Designing a nanobody against a bacterial DUF721 domain-containing protein

Target sequence: MPRSPDRFRPIGEILPRVLGPRGLLPQLALVQLQQEWPQLVGPDIAAVARPRRLQQGTLIVGVVSPTWMTELSFAKRTWLERLRARYPTADLREIVFVLGLGLAER

Starting nanobody sequence: QVQLQESGGGLVQPGGSLRLSCIASGRTSSLSFVGWFRQVPGKERTFVSGINLSDGSTYYVNSVKGRFTISRDRAKNTVYLQMNSLKPEDTAVYYCAASQERSLKFYWGQGTQVTVSS

Structure prediction before any mutation:
């Protein structure tokens, strides 16, 4: 079913599709992903794991401890499927966990 | 099947100290991780510090390293967060959370308010 007429979007929702997959689109997709992350994985998981970078189809997710890297390993496939559907312009191919939550902690 | 109870919050001046306690009861033998989280109204809950119960390894967000210390008393089923050199930005409700091995669900306490203000 095509998008309904009452879903005509602000210009911000159109820009990722216009800029192309190699230009600014991966960075814009990362910003959107970071904003939507708690809704995508739930607030509990968002408190211990957060997206940090998106590089060449690899989403780098910071995690608070090695224990949580192990606990989250089986969720990667499900997350990747959801993220590819939600952010197709990011061309996501894999998820990699690293220690540390984000920019303020580098 | 696990209950967590926080205590130790309160009002303190900048530079002051508080020690938070998290007492676990119920089926605690399978717990693998205990963490402290904090939340300011209208914002998401954020990680502060955690401890791996199998090997004792500790983890901290950068903004609290050197000021906060997480520790545990195995005999009392209690995890502590010693908070020193408190700053106004540390003001939040602090929650204790625990998870069991191979689980993505947390057990949460009800929270304890920490307020750092003159």
């Amino acid at each position: 079913m095509p998008r309904s007429p009452d879903r005509f979007r602000p210009i911000g929702e159109i820009l990722p599709r216009v800029l192309g997959p190699r230009g600014l689109l991966p960075q814009l997709a990362l910003v959107q992903l970071q904003q939507e992350w708690p809704q995508l994985v739930g607030p509990d998981i968002a408190a211990v794991a957060r997206p940090r970078r998106l590089q060449q189809g690899t989403l780098i997710v910071g995690v608070v401890s090695p224990t949580w890297m192990t606990e989250l390993s089986f969720a990667k496939r499900t997350w990747l499927e959801r993220l590819r559907a939600r952010y197709p312009t990011a061309d996501l191919r894999e998820i990699v966990f690293v220690l540390g939550l984000g920019l303020a902690e580098r | 099947q696990v209950q967590l109870q926080e205590s130790g919050g309160g009002l303190v001046q900048p530079g002051g100290s508080l020690r938070l306690s998290c007492i676990a009861s119920g089926r605690t033998s399978s717990l693998s991780f205990v963490g402290w989280f904090r939340q300011v109204p209208g914002k998401e809950r954020t990680f502060v510090s955690g401890i791996n119960l199998s090997d004792g390894s500790t983890y901290y967000v950068n903004s609290v390293k050197g000021r906060f210390t997480i520790s545990r008393d195995r005999a009392k089923n209690t995890v502590y967060l010693q908070m020193n050199s408190l700053k106004p930005e540390d003001t939040a409700v602090y929650y204790c959370a625990a998870s069991q091995e191979r689980s993505l669900k947390f057990y949460w306490g009800q929270g304890t308010q920490v307020t750092v203000s003159s």

The site on the target is largely helical, taking in D44, I45, A47 and V48 and the stretch from P66 to F74. Loop residues V64, S65 and L101 and strand residues R50 and L99 add to it, giving a mix of hydrophobic patches, hydroxyls and charges. Numbering runs sequentially along each chain, with no antibody scheme, and every substitution is in the nanobody, the binder. The structures and binding effects described here, however plausible, are computed and have not been measured.

Problem: What happens when the starting binder receives S32G in CDR1 and E101W, L104G and F106Y in CDR3?

Solution: The combination is predicted to impair binding. Neither it nor the starting binder settles into a reliable pose, so contacts offer no explanation. The starting sequence remains the running best.

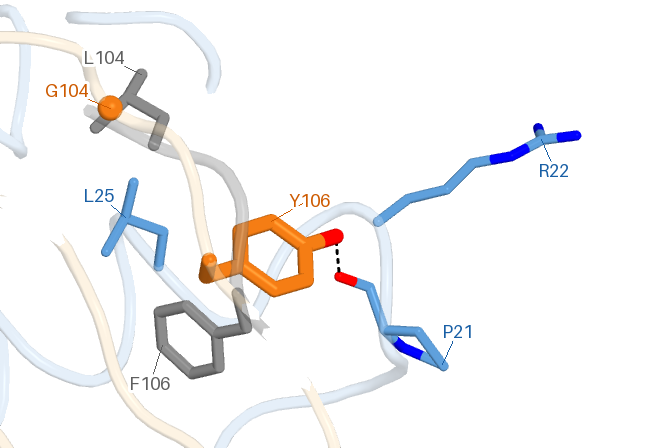
F106Y and L104G near target P21, R22 and L25, with the old binder laid onto the new pose; old side chains are gray, new ones orange and target residues blue. Throughout, dashed lines are the polar contacts of just the one model drawn; the text follows the consensus of the predictions, so the two can differ.

Problem: How does E101P in CDR3 fare alone?

Solution: Predicted binding is stronger. A credible pose emerges, with the proline just grazing target E71. So light a contact explains little, but proline may stiffen the loop, and it removes a negative charge near an acidic target residue. E101P is carried forward.

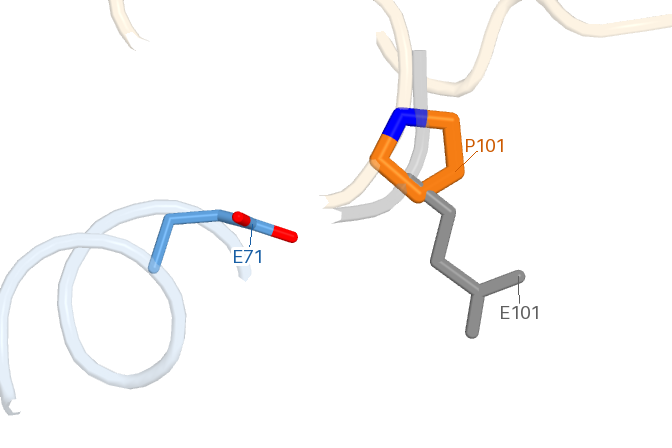
E101P beside target E71.

Problem: What does R102H do at the next CDR3 position?

Solution: It is computed to be favorable. Arginine and histidine both hydrogen-bond to target E71 through their backbone, so the difference may lie in an accompanying shift of the pose. Binder N52 now packs against target T67, binder V61 against target E105, and binder F106 against target I45. R102H joins the running best.

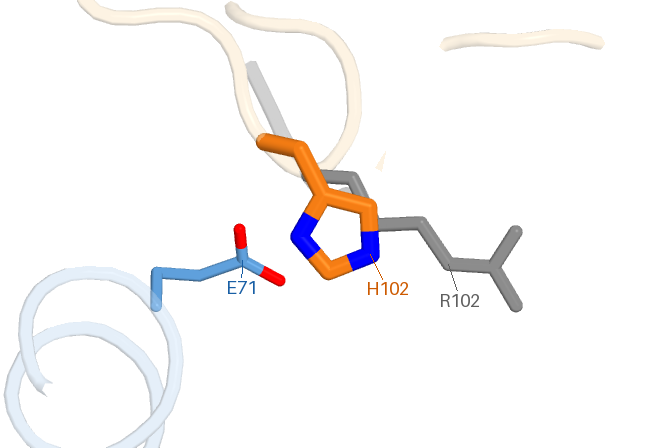
R102H with target E71.

Problem: What follows from F106L, further along CDR3?

Solution: The predicted effect is positive. Leucine keeps the backbone hydrogen bond to target D44 and the packing on D44 and W68, while giving up I45 and V48. Binder F47, Y59 and L104 gain packing on target L101, L99 and E71 respectively, though binder N52 and W108 lose theirs on T67 and D44. The smaller side chain may let the whole binder seat better. F106L is kept.

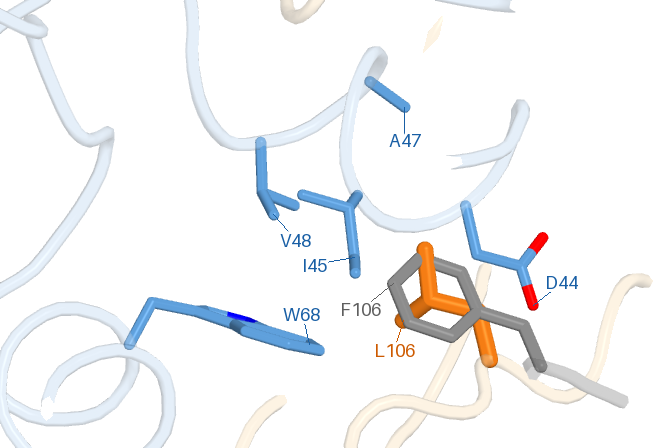
F106L among target D44, I45, A47, V48 and W68.

Problem: Does N52D in CDR2 make a difference?

Solution: Predicted binding is essentially unchanged. Aspartate hydrogen-bonds to target T67 just as asparagine does, and the charge brings no evident benefit in this setting. The running best keeps N52.

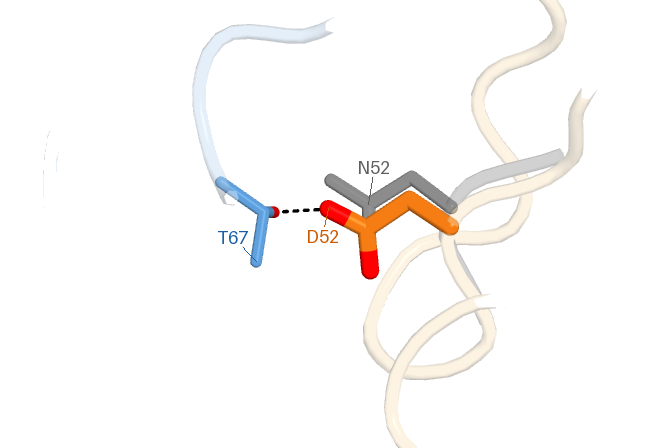
N52D beside target T67.

Problem: What about N52S in CDR2 together with S99A, P101L and H102R in CDR3?

Solution: Predicted binding is much weaker, and no dependable pose remains. The design alters binder N52, which bonds to target T67, and binder S99, which rests on target W68. It also undoes both earlier gains near target E71. Any of these could contribute, and none is adopted.

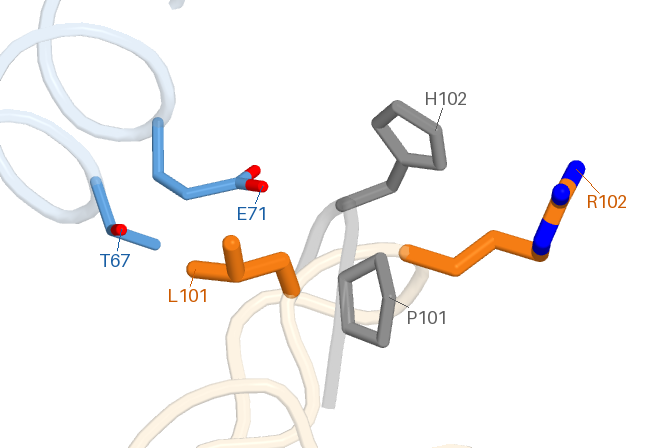
P101L and H102R near target T67 and E71, with the variant laid onto the earlier pose.

Problem: How does the binder respond to S32Y and F33L in CDR1, Y59R in CDR2 and S99Y in CDR3?

Solution: The set is computed to be strongly unfavorable, leaving the pose uncertain. In the running best, binder F33 lies against target V64, S65 and W68, and binder Y59 against target S65, P66 and L99. Losing these rings could be costly, as could crowding from tyrosines in place of small serines. The set is dropped.

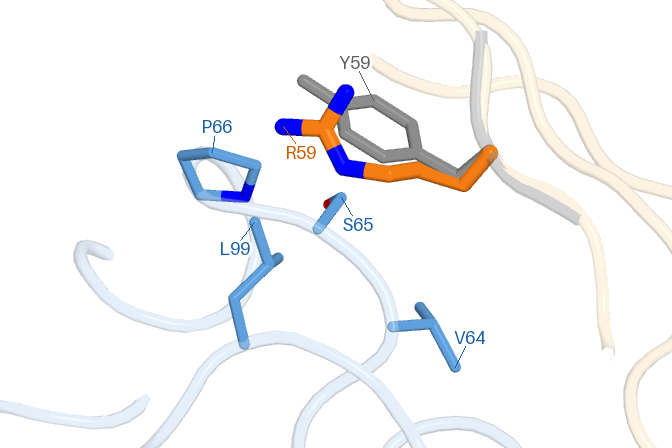
Y59R near target V64, S65, P66 and L99, with the variant laid onto the earlier pose.

Problem: What comes of S32N in CDR1, N52D and S57G in CDR2, and K105R in CDR3?

Solution: Together they are predicted to improve binding. Binder S32 only brushed target T67, whereas N32 packs against it and hydrogen-bonds to target E71. Binder D52 now packs on T67 and bonds to target S65, T67 and the T67 backbone, an arrangement well suited to a carboxylate. Binder G57 has no lasting contact, and R105 only skims target D44 and W68. Since N52D alone was neutral, the gain seems to need at least one of its companions. All four enter the running best.

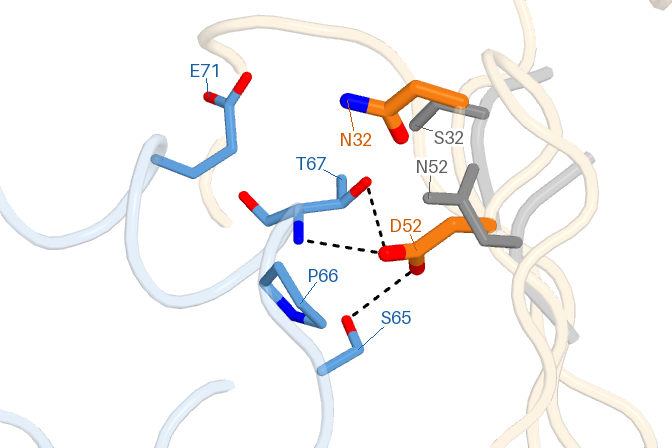
N52D and S32N with target S65, P66, T67 and E71.

Problem: What is the effect of S54Q and Y59L in CDR2 with P101M and L104T in CDR3?

Solution: The predicted effect is negative. Binder Q54 gains packing on target T67, and T104 packs on target I45 and W68 where leucine met E71. However, binder L59 trades target S65, P66 and L99 for V64 and G100, binder D52 loses its hydrogen bond to S65, and binder F37 leaves target V48. These losses may outweigh the gains, though no single substitution can be blamed. The running best stands.

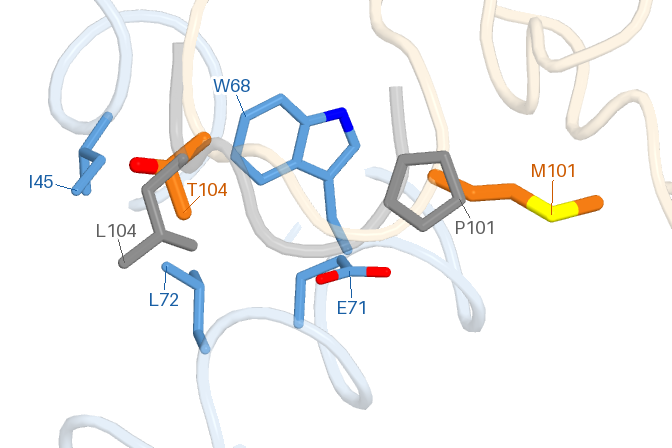
L104T and P101M with target I45, W68, E71 and L72.

Problem: Does S30G in CDR1 matter?

Solution: It is computed to be roughly neutral. Neither serine nor glycine stays in contact with the target here, which fits the lack of effect. S30 is retained.

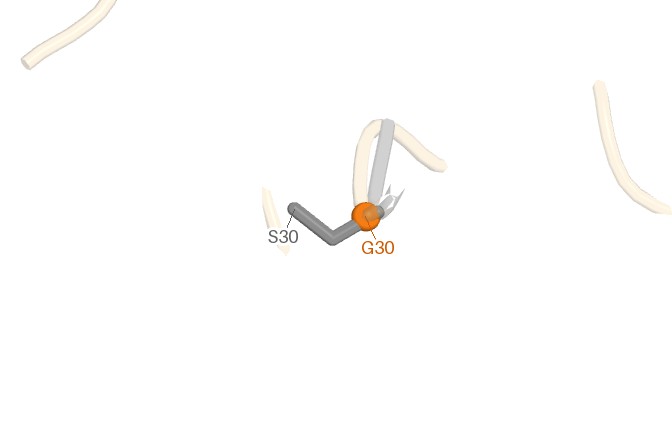
S30G, with no target residue close enough to be drawn.

Problem: What if D52N restores the original CDR2 residue?

Solution: This is predicted to impair binding. Asparagine keeps a hydrogen bond to target T67 but loses the packing there and the bonds to S65 and the T67 backbone. Aspartate accepts hydrogen bonds at both oxygens, which probably suits this cluster of donors better than an amide does. D52 stays: a substitution that was neutral earlier matters in the new background.

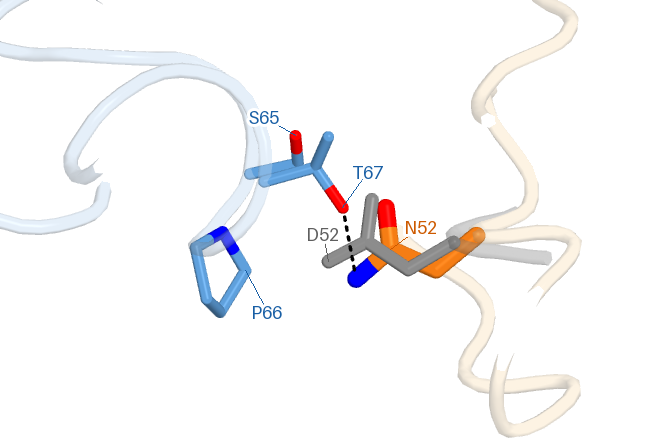
D52N with target S65, P66 and T67.

Problem: How does D52Y fare at the same position?

Solution: Predicted binding is far weaker, and the binder can no longer be placed reliably. Tyrosine is probably too bulky for the space beside target S65 and T67, and it cannot reproduce the compact bonding of a carboxylate. It is not kept.

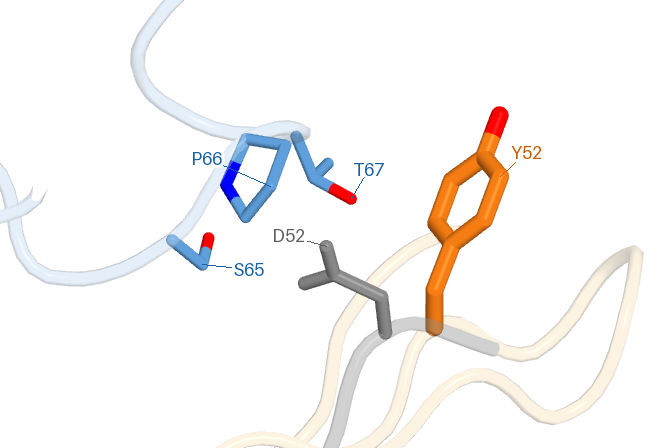
D52Y near target S65, P66 and T67.

Problem: And what about D52I?

Solution: The substitution is computed to be unfavorable. Isoleucine packs against target S65 and T67, but its side chain makes no hydrogen bonds. Binder N32 also loses its packing on T67, while binder L104 picks up target W68. Filling this polar spot is apparently not enough, and the running best keeps aspartate.

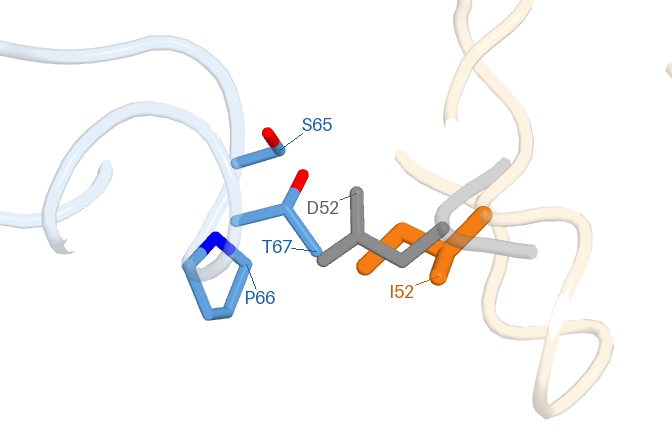
D52I with target S65, P66 and T67.

Problem: What does P101V do in CDR3?

Solution: Predicted binding is weaker. Valine grazes target E71 as proline does, and binder L104 even gains packing on target W68, so contacts do not explain the result. Both residues are uncharged, which suggests that proline contributes by shaping the loop. P101 stays.

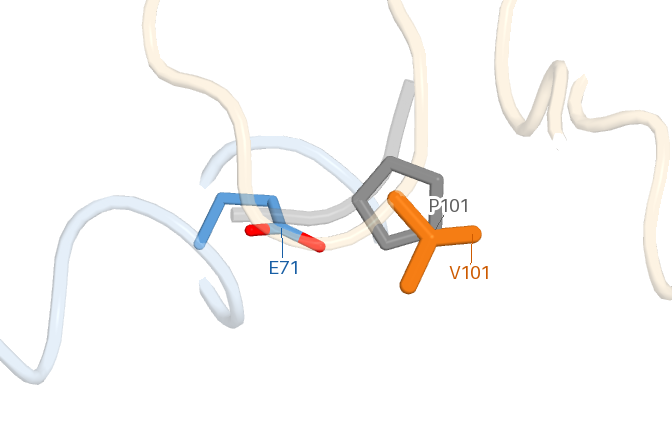
P101V beside target E71.

Problem: What happens with F33L in CDR1 plus S99K, L104F and L106G in CDR3?

Solution: The predicted effect is strongly negative, and no convincing pose is found. Binder F33, S99 and L106 all pack against target W68 in the running best, and L104 lies on target E71. Shrinking some while enlarging others probably spoils the fit around the tryptophan. The design is set aside.

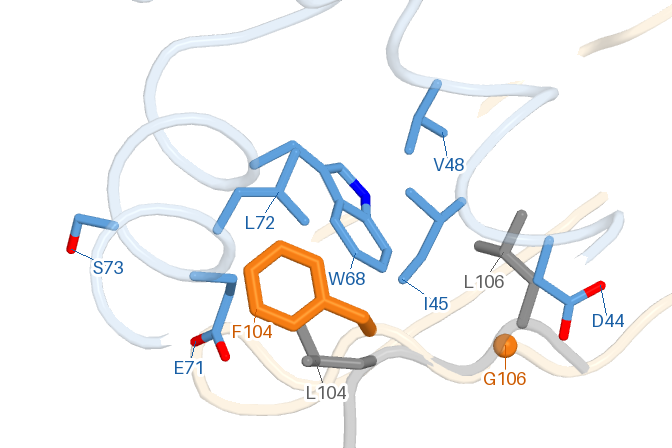
L104F and L106G near target D44, I45, V48, W68, E71 and L72, with the variant laid onto the earlier pose.

Problem: Does R105Y in CDR3 change anything?

Solution: Predicted binding stays about level. Both side chains make only glancing contact with target D44 and W68, so the positive charge seems to add little despite the nearby aspartate. The running best keeps R105.

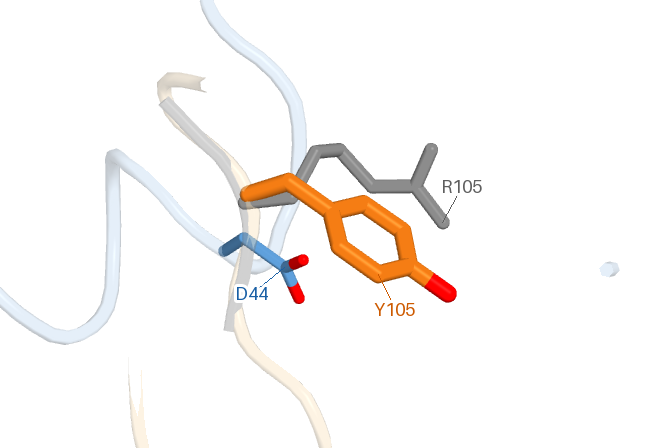
R105Y beside target D44.

Problem: How do S54T and Y59R in CDR2 combine with P101V and L104E in CDR3?

Solution: They are predicted to impair binding severely, and the pose becomes unreliable. P101V was already unfavorable alone, Y59R removes the ring lying on target P66 and L99, and L104E puts an acid where leucine met target E71. Their separate shares are unknown, and none is carried forward.

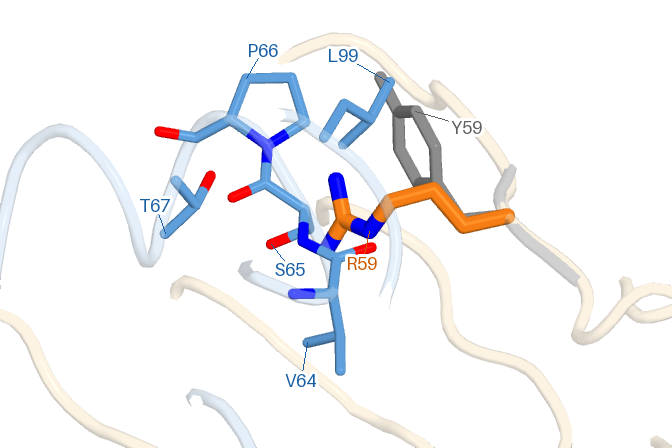
Y59R near target V64, S65, P66, T67 and L99, with the variant laid onto the earlier pose.

Problem: What does Y59R do by itself?

Solution: It is computed to be highly unfavorable. Arginine still packs on target P66 but loses S65 and L99. Binder D52 swaps its hydrogen bond to S65 for simple packing, and a new bond from binder S54 to target T67 fails to compensate. A flexible, charged chain seems a poor replacement for a flat ring on this largely nonpolar patch. Y59 stays.

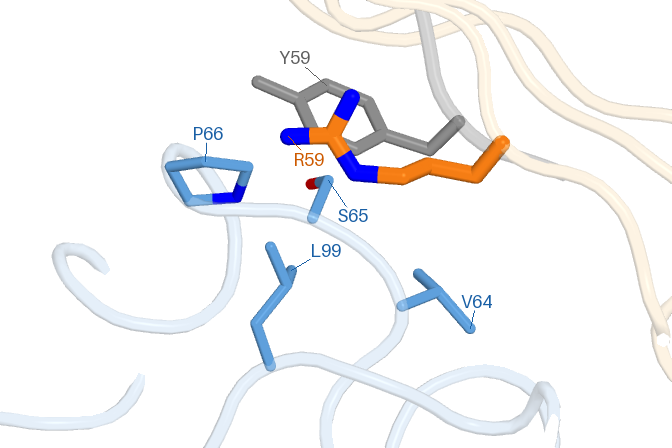
Y59R with target V64, S65, P66 and L99.

Problem: What does F33L in CDR1 do by itself?

Solution: Predicted binding is much weaker. Leucine still reaches target W68 but no longer covers V64 or S65. Binder D52 also loses its packing on target T67 and its bonds to S65 and the T67 backbone. The phenylalanine ring thus appears both to cover the surface and to support the neighboring polar network. F33 is retained.

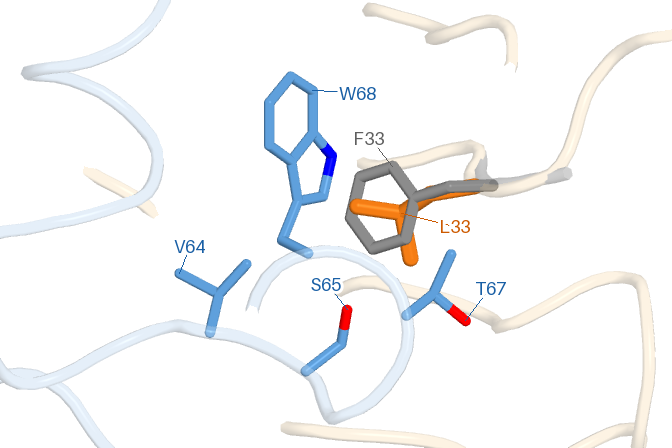
F33L with target V64, S65, T67 and W68.

The best design overall carries S32N, N52D, S57G, E101P, R102H, K105R and F106L. Its modelled interface is confident, and its predicted binding is far stronger than that of the starting nanobody.

Final sequence: QVQLQESGGGLVQPGGSLRLSCIASGRTSSLNFVGWFRQVPGKERTFVSGIDLSDGGTYYVNSVKGRFTISRDRAKNTVYLQMNSLKPEDTAVYYCAASQPHSLRLYWGQGTQVTVSS

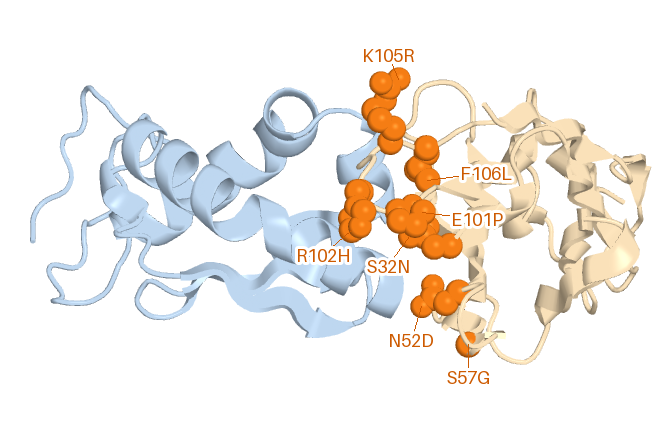
The final complex, with the target pale blue, the binder pale orange and the side chains that differ from the start as orange spheres.

For this target, the predictions favor aromatic rings and short polar side chains working together around target residues V64 to W68. Binder F33 covers V64, S65 and W68, and binder Y59 covers S65, P66 and L99. With those rings in place, an aspartate at binder position 52 bonds to S65 and T67, while binder N32, never tested alone, links T67 and E71.

In CDR3, the predictions favor proline at 101, histidine over arginine at 102 and leucine over phenylalanine at 106, with backbone hydrogen bonds anchoring the loop to target E71 and D44. Binder S99 and L104 pack on target W68 and E71, though they were only changed in groups. The framework, left unchanged, completes the modelled interface: binder F37 packs on target A47 and V48, F47 on target V64, and W108 on target A47 while bonding to D44, and binder E44 forms a salt bridge with target R50.

Binder positions 30 and 105 tolerate the changes tried. The predictions argue against leucine at 33, arginine at 59, bulky or nonpolar side chains at 52, and giving up the proline at 101.